Substitutions in a nanobody directed at PepK

The target was PepK from Sulfolobaceae, possibly a single domain of it.

Target sequence: MEKGLESIIKKALLEILEIYFGNSKTEKDFDKIYEDVKDSFGYARLDNIRKQLGMTEEQFYGRFREHIMKNYELIQGGQEGMILHGVLYGIIKKR

Starting nanobody, numbered sequentially like the target: QVQLQESGGGLVQAGGSLRLSCAASGSGISLEDAGWYRQAPGKEREQVAGITGNGKPSYADSVKGRFTISRDNDTVYLQMNSLKPEDTAVYYCAAVFTGLRRGGRKAYYWGQGTQVTVSS

All structures and outcomes reflect a computational view of the interface rather than laboratory measurements.

The first variant combined p.Asp33Tyr in CDR1 with p.Lys106Thr in CDR3 and was predicted to hold the target far less tightly. Binder Asp33 had packed against target Phe41 and Tyr43 and hydrogen-bonded to Tyr43. Binder Lys106 had formed a salt bridge with target Glu73, lain against Ile75 and paired its backbone with Gln76. Threonine cannot supply that charge, but no reliable complex emerged to show what went wrong. The starting design remained the current lead.

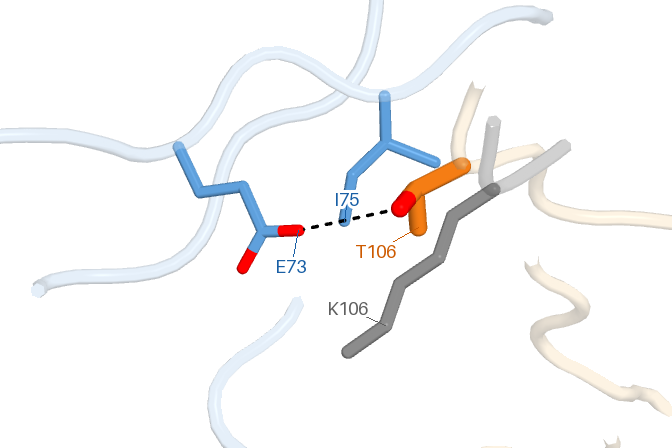
The p.Lys106Thr site near target Glu73 and Ile75, with the old side chain gray, the new one orange and target residues blue. These views use one predicted model apiece and draw its polar contacts as dashes; the text follows the consensus of the predictions, so the two can differ.

In the p.Ile51Val (CDR2) and p.Val96Trp (CDR3) variant, predicted recognition was far poorer than in the current lead. Ile51 had only grazed target Phe41, whereas Val96 had rested on target Tyr43. Tryptophan may have been too bulky there, although the binding arrangement was too uncertain to tell.

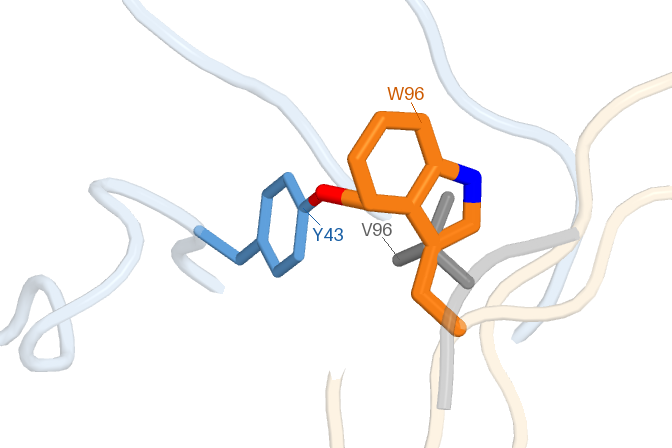
The p.Val96Trp site beside target Tyr43.

After p.Gly35Leu (CDR1) and p.Lys106His, modelled binding was reduced. Leucine added bulk where glycine had skimmed target Phe41, and the shorter, mostly neutral histidine was a poor candidate for the salt bridge to target Glu73. Again, no dependable complex was obtained.

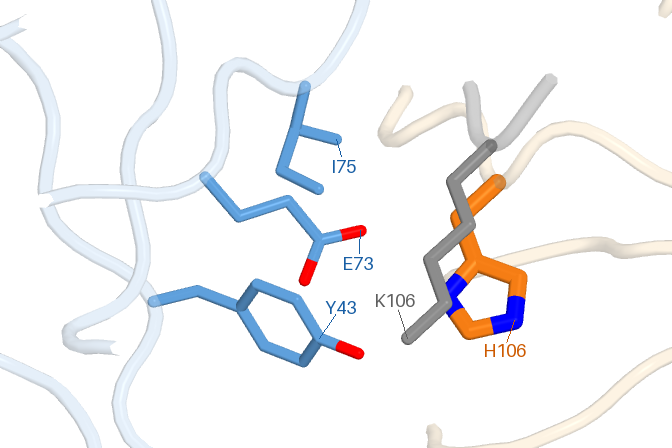
The p.Lys106His site with target Tyr43, Glu73 and Ile75.

Expected binding after p.Asp33Phe and p.Arg105Val (CDR3) was much weaker. Phenylalanine lacked the oxygens with which Asp33 had hydrogen-bonded to target Tyr43, and valine lacked the reach of Arg105, which had lain against target Tyr89. The nanobody could not be placed with confidence.

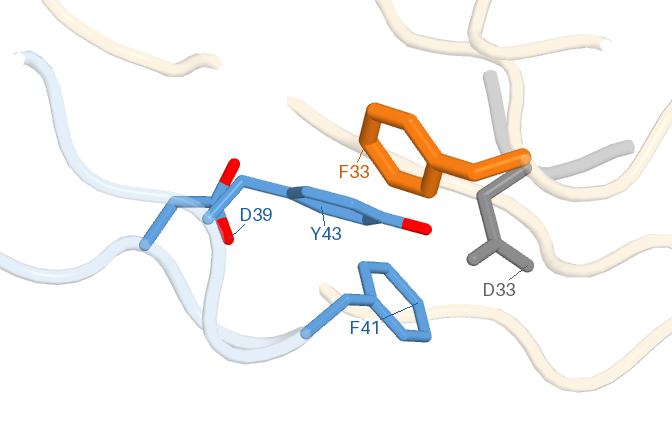
The p.Asp33Phe site with target Asp39, Phe41 and Tyr43.

With p.Thr52Arg (CDR2) and p.Lys106Arg, predicted binding came out about equal to that of the current lead, which was retained. Arg52 kept threonine's packing on target Phe41 and added a hydrogen bond to the target Ser40 backbone. Arg106 preserved the salt bridge to target Glu73 and hydrogen-bonded to Tyr43, but lost the Ile75 and Gln76 contacts and approached the like-charged Lys93. Gains and losses may have cancelled.

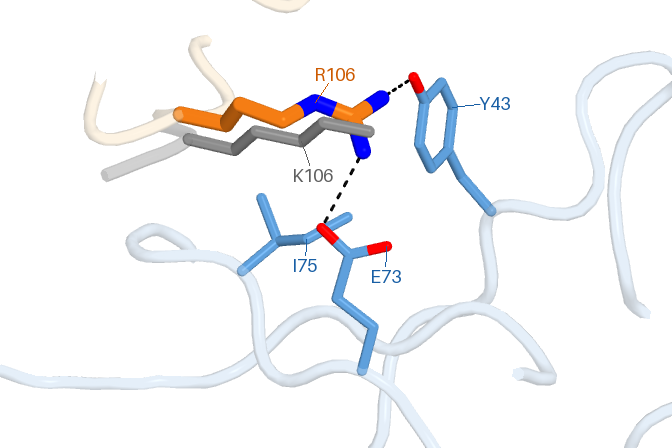
The p.Lys106Arg site with target Tyr43, Glu73 and Ile75.

Together, p.Asn54Asp (CDR2) and p.Tyr108Trp (CDR3) made the nanobody grip the target more tightly in the prediction. Position 54 made no persistent contact before or after. Trp108 kept tyrosine's backbone hydrogen bond to target Gln76 and its packing on Ile91, and also reached Tyr43. The larger ring plausibly covered this hydrophobic patch better, though the two effects were not separated. This variant became the current lead.

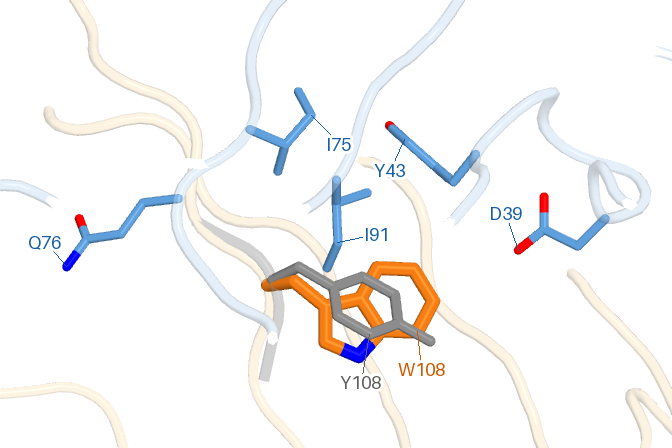
The p.Tyr108Trp site with target Tyr43, Gln76 and Ile91.

In the p.Arg105Trp and p.Ala107Leu variant, both in CDR3, computed recognition was poorer. In the current lead, Arg105 hydrogen-bonded to target Gln76 and packed against Gln76, Val87 and Tyr89; tryptophan held none of these contacts. Leu107 rested on target Gln76 as alanine had, while binder Arg45 approached the like-charged target Arg45. A rigid ring seemed a poor replacement for the flexible arginine.

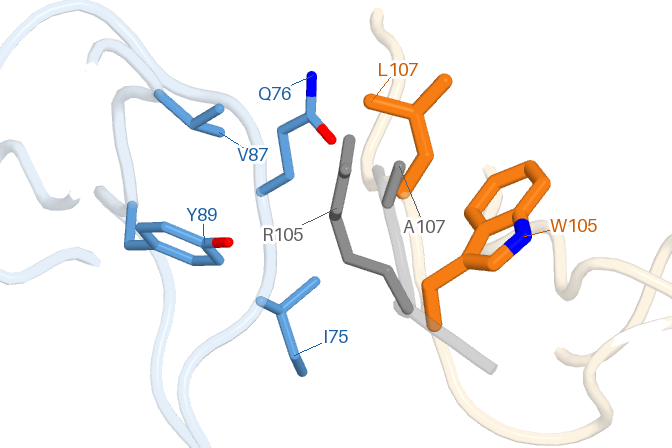
The p.Arg105Trp and p.Ala107Leu sites with target Gln76, Val87 and Tyr89.

Modelled binding fell sharply after p.Asp33Phe and p.Gly50Trp (CDR2). The pair removed the side chain that hydrogen-bonded to target Tyr43 and put a large ring where glycine had just brushed target Phe41. Crowding was possible, but no credible arrangement emerged to confirm it.

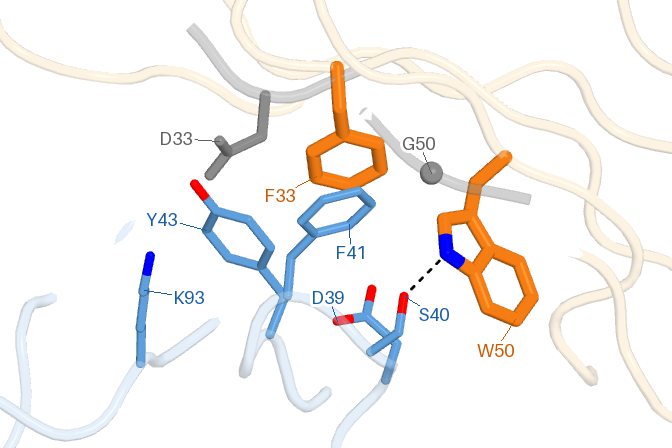
The p.Asp33Phe and p.Gly50Trp sites with target Ser40, Phe41 and Tyr43.

Predicted binding after p.Thr52Val and p.Arg105Glu was weaker. Valine, similar in shape to threonine, still packed on target Phe41. Glu105 lay against target Tyr89 and hydrogen-bonded to it but lost Gln76 and Val87, suggesting that the shorter, acidic side chain could not span the same surface.

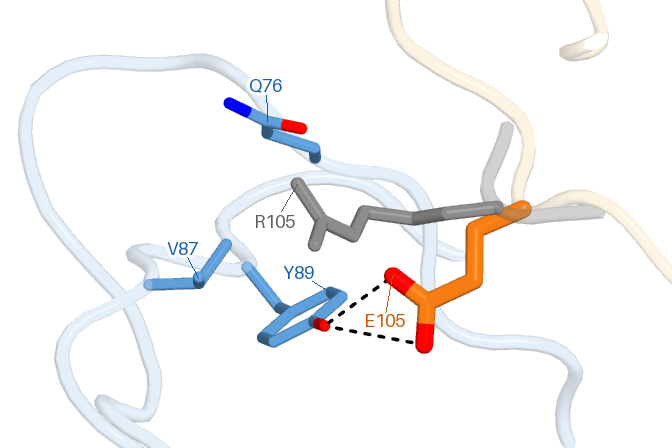
The p.Arg105Glu site with target Gln76, Val87 and Tyr89.

With p.Asp33Trp and p.Thr52Phe, expected binding came out weaker than for the current lead. Trp33 still packed on target Phe41 and Tyr43 but made no hydrogen bond, and Phe52 left Phe41 for a glancing contact with target Lys93. Binder Gln47 and Ser58 moved against Phe41, while binder Lys106 lost its packing on target Glu73. The added rings apparently rearranged the interface without improving its fit.

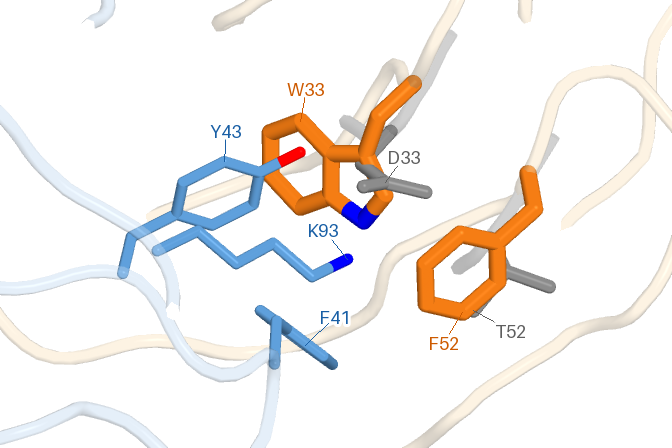
The p.Asp33Trp and p.Thr52Phe sites with target Phe41, Tyr43 and Lys93.

The p.Gly35Asp and p.Ala107Tyr pair was predicted to loosen the hold on the target greatly. It placed a charge where glycine had skimmed target Phe41 and a large ring where alanine had rested on target Gln76. Without a trustworthy complex, the cause stayed unresolved.

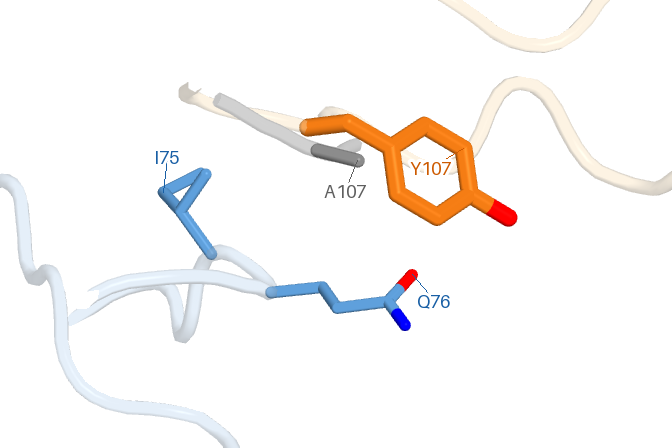
The p.Ala107Tyr site with target Ile75 and Gln76.

In the p.Arg105Ala and p.Trp108Phe variant, modelled recognition was poorer. Ala105 lost all of arginine's contacts. Phe108 retained the backbone bond to target Gln76 and the packing on Ile91 but no longer reached Tyr43. Both smaller side chains thus covered less of the target, a likely reason for the decline.

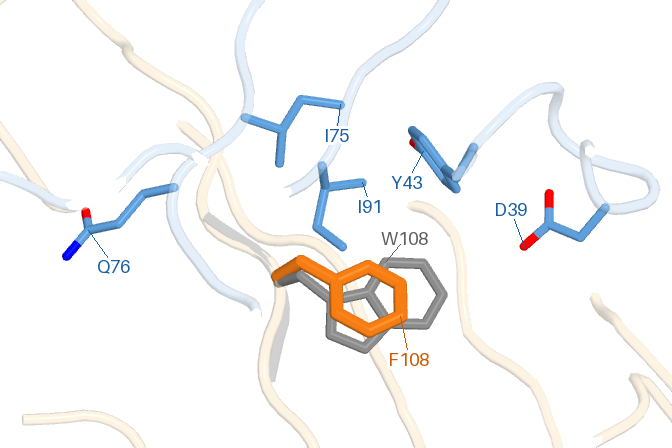
The p.Trp108Phe site with target Tyr43, Gln76 and Ile91.

After p.Asp33Gly and p.Ile51Phe, computed binding was greatly reduced. Glycine removed the side chain that had engaged target Phe41 and Tyr43, while phenylalanine enlarged a residue that scarcely met Phe41. No reliable placement was found from which to apportion the loss.

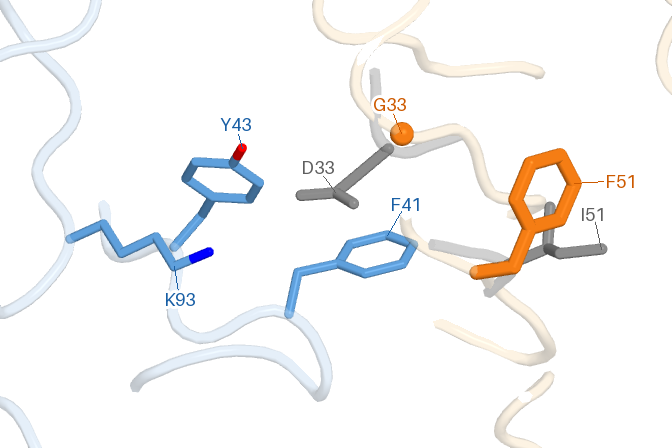
The p.Asp33Gly and p.Ile51Phe sites with target Phe41, Tyr43 and Lys93.

Expected binding after p.Arg102Gln (CDR3) and p.Trp108Tyr was weaker. Arg102 had made no lasting contact, and glutamine only grazed target Gln76. Tyr108 kept the same partners as tryptophan, including target Tyr43, so reaching that residue did not by itself explain the outcomes at this position. Elsewhere, binder Arg105 and Lys106 lost packing on target Val87 and Glu73, respectively, and the Arg45 residues of the two chains drew close.

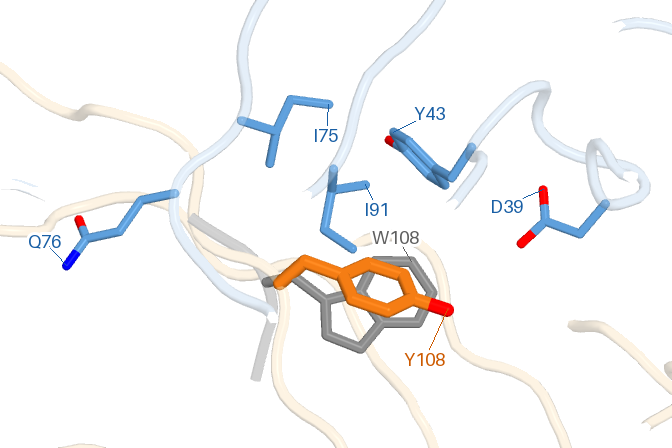
The p.Trp108Tyr site with target Tyr43, Gln76 and Ile91.

With p.Gly35Arg and p.Ile51Ala, predicted binding came out weaker. Arg35 gained a salt bridge to target Asp39 and packed on Phe41, position 51 remained marginal, and binder Arg105 gained a hydrogen bond to target Tyr89. However, framework Tyr37 lost its hydrogen bond to target Asp39, and framework Gln47 lost both its packing there and its bond to the target Ser40 backbone. The long arginine may have displaced a better polar network.

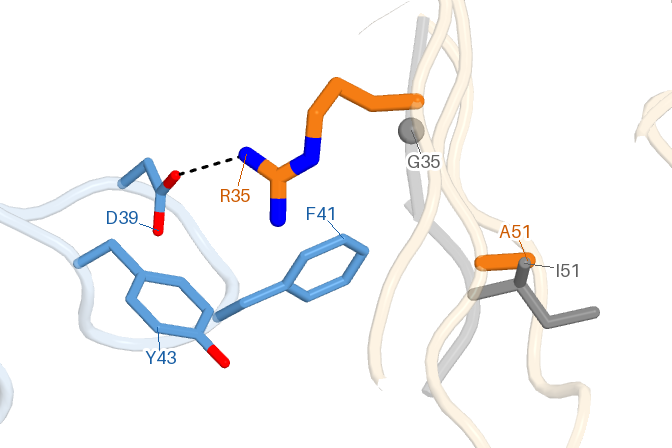
The p.Gly35Arg and p.Ile51Ala sites with target Asp39, Phe41 and Tyr43.

The p.Ala34Val (CDR1) and p.Gly99Leu (CDR3) pair was predicted to make the nanobody hold the target far more tightly. Val34, like alanine, only brushed target Phe41. Leu99 lightly touched target Gln76, where glycine had made no stable contact, and binder Gln47 lost its packing on target Asp39. These contacts did not explain the gain; better internal packing or a less flexible CDR3 was conceivable. Both substitutions were carried into the new current lead.

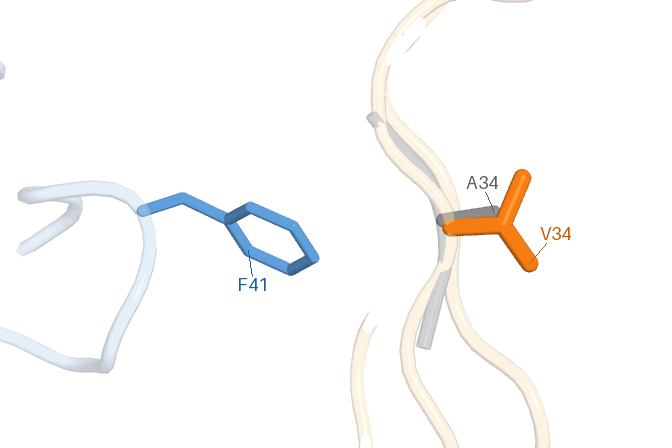
The p.Ala34Val site beside target Phe41.

In the p.Thr52Trp and p.Ala107Asn variant, computed recognition was far poorer. The new residues still packed on target Phe41 and Gln76, respectively, but binder Asp33 lost both its packing and its hydrogen bond with target Tyr43, and binder Arg105 lost its bond to target Gln76. Binder Gln47 regained packing on target Asp39, and target Arg45 formed a salt bridge with binder Glu44 while nearing binder Arg45. The larger side chains may have shifted the nanobody away from its anchoring contacts.

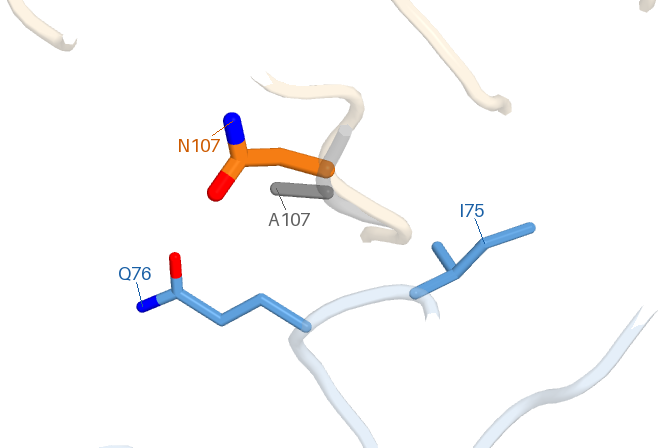
The p.Ala107Asn site with target Ile75 and Gln76.

Modelled binding was reduced after p.Thr52Ser and p.Arg105Leu. Serine, lacking threonine's methyl group, made only slight contact with target Phe41. Leu105 packed on target Gln76 and Tyr89 but lost arginine's hydrogen bond to Gln76 and its contact with Val87. Renewed packing of binder Gln47 on target Asp39 apparently did not compensate.

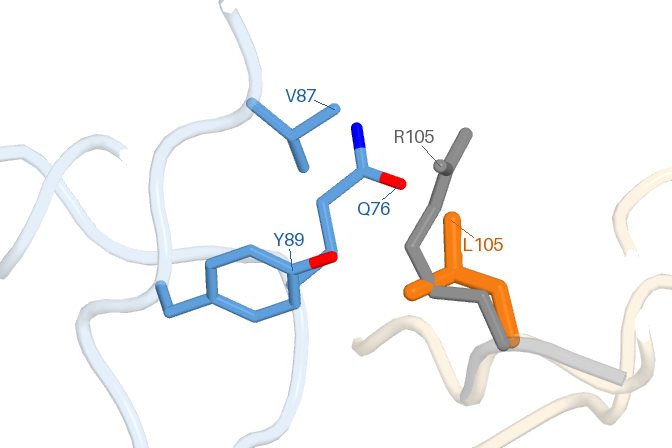
The p.Arg105Leu site with target Gln76, Val87 and Tyr89.

Predicted binding after p.Val96Ile and p.Trp108Ala was weaker. Ile96 packed on target Tyr43 as valine had. Ala108 kept the backbone bond to target Gln76 but lost Tyr43 and Ile91, which probably outweighed a new hydrogen bond from binder Arg105 to target Tyr89.

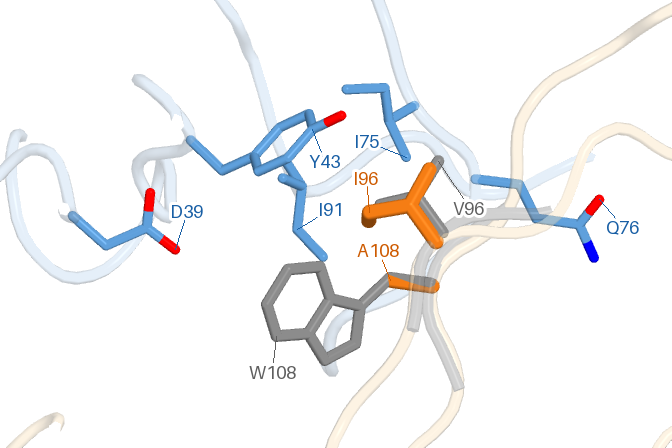
The p.Val96Ile and p.Trp108Ala sites with target Tyr43, Gln76 and Ile91.

The best design overall carried p.Ala34Val, p.Asn54Asp, p.Gly99Leu and p.Tyr108Trp. It had a confidently modelled interface and was predicted to bind far better than the starting nanobody.

Final sequence: QVQLQESGGGLVQAGGSLRLSCAASGSGISLEDVGWYRQAPGKEREQVAGITGDGKPSYADSVKGRFTISRDNDTVYLQMNSLKPEDTAVYYCAAVFTLLRRGGRKAWYWGQGTQVTVSS

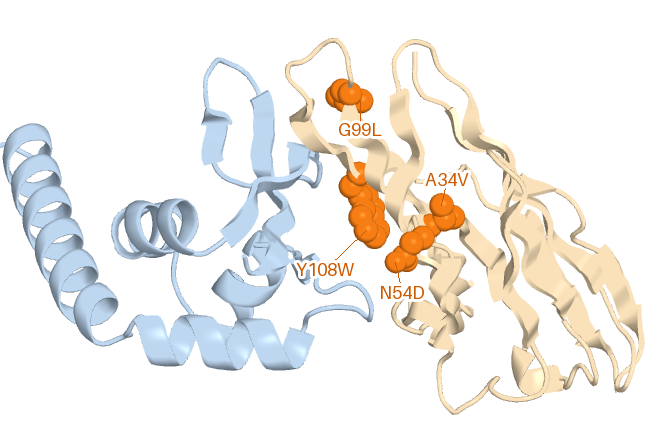
The final complex, with the target pale blue, the binder pale orange and side chains differing from the start as orange spheres.

The predictions favored a CDR3 running along the target strand at Gln76, held by backbone hydrogen bonds from binder positions 106 and 108. They favored tryptophan at 108 over target Tyr43 and Ile91, a positive side chain at 106 facing target Glu73, and arginine at 105 reaching target Gln76, Val87 and Tyr89. Around target Phe41 and Tyr43, the preferred binder residues were compact: a hydrogen-bonding Asp33, Val96 and Thr52, although arginine at 52 was tolerated alongside Arg106. Binder Tyr37, Gln47 and Ser58 supplied hydrogen bonds to the target loop at Asp39 and Ser40. Val34 and Leu99 were favored as a pair despite little direct contact.

Because every substitution was tested with another, preferences at single positions remained inferences. With that limit, the predictions argued against replacing Asp33 or Arg105, removing the charge at 106, shrinking Trp108, placing aromatic rings at 52, or enlarging binder Gly35, Gly50 and Ala107.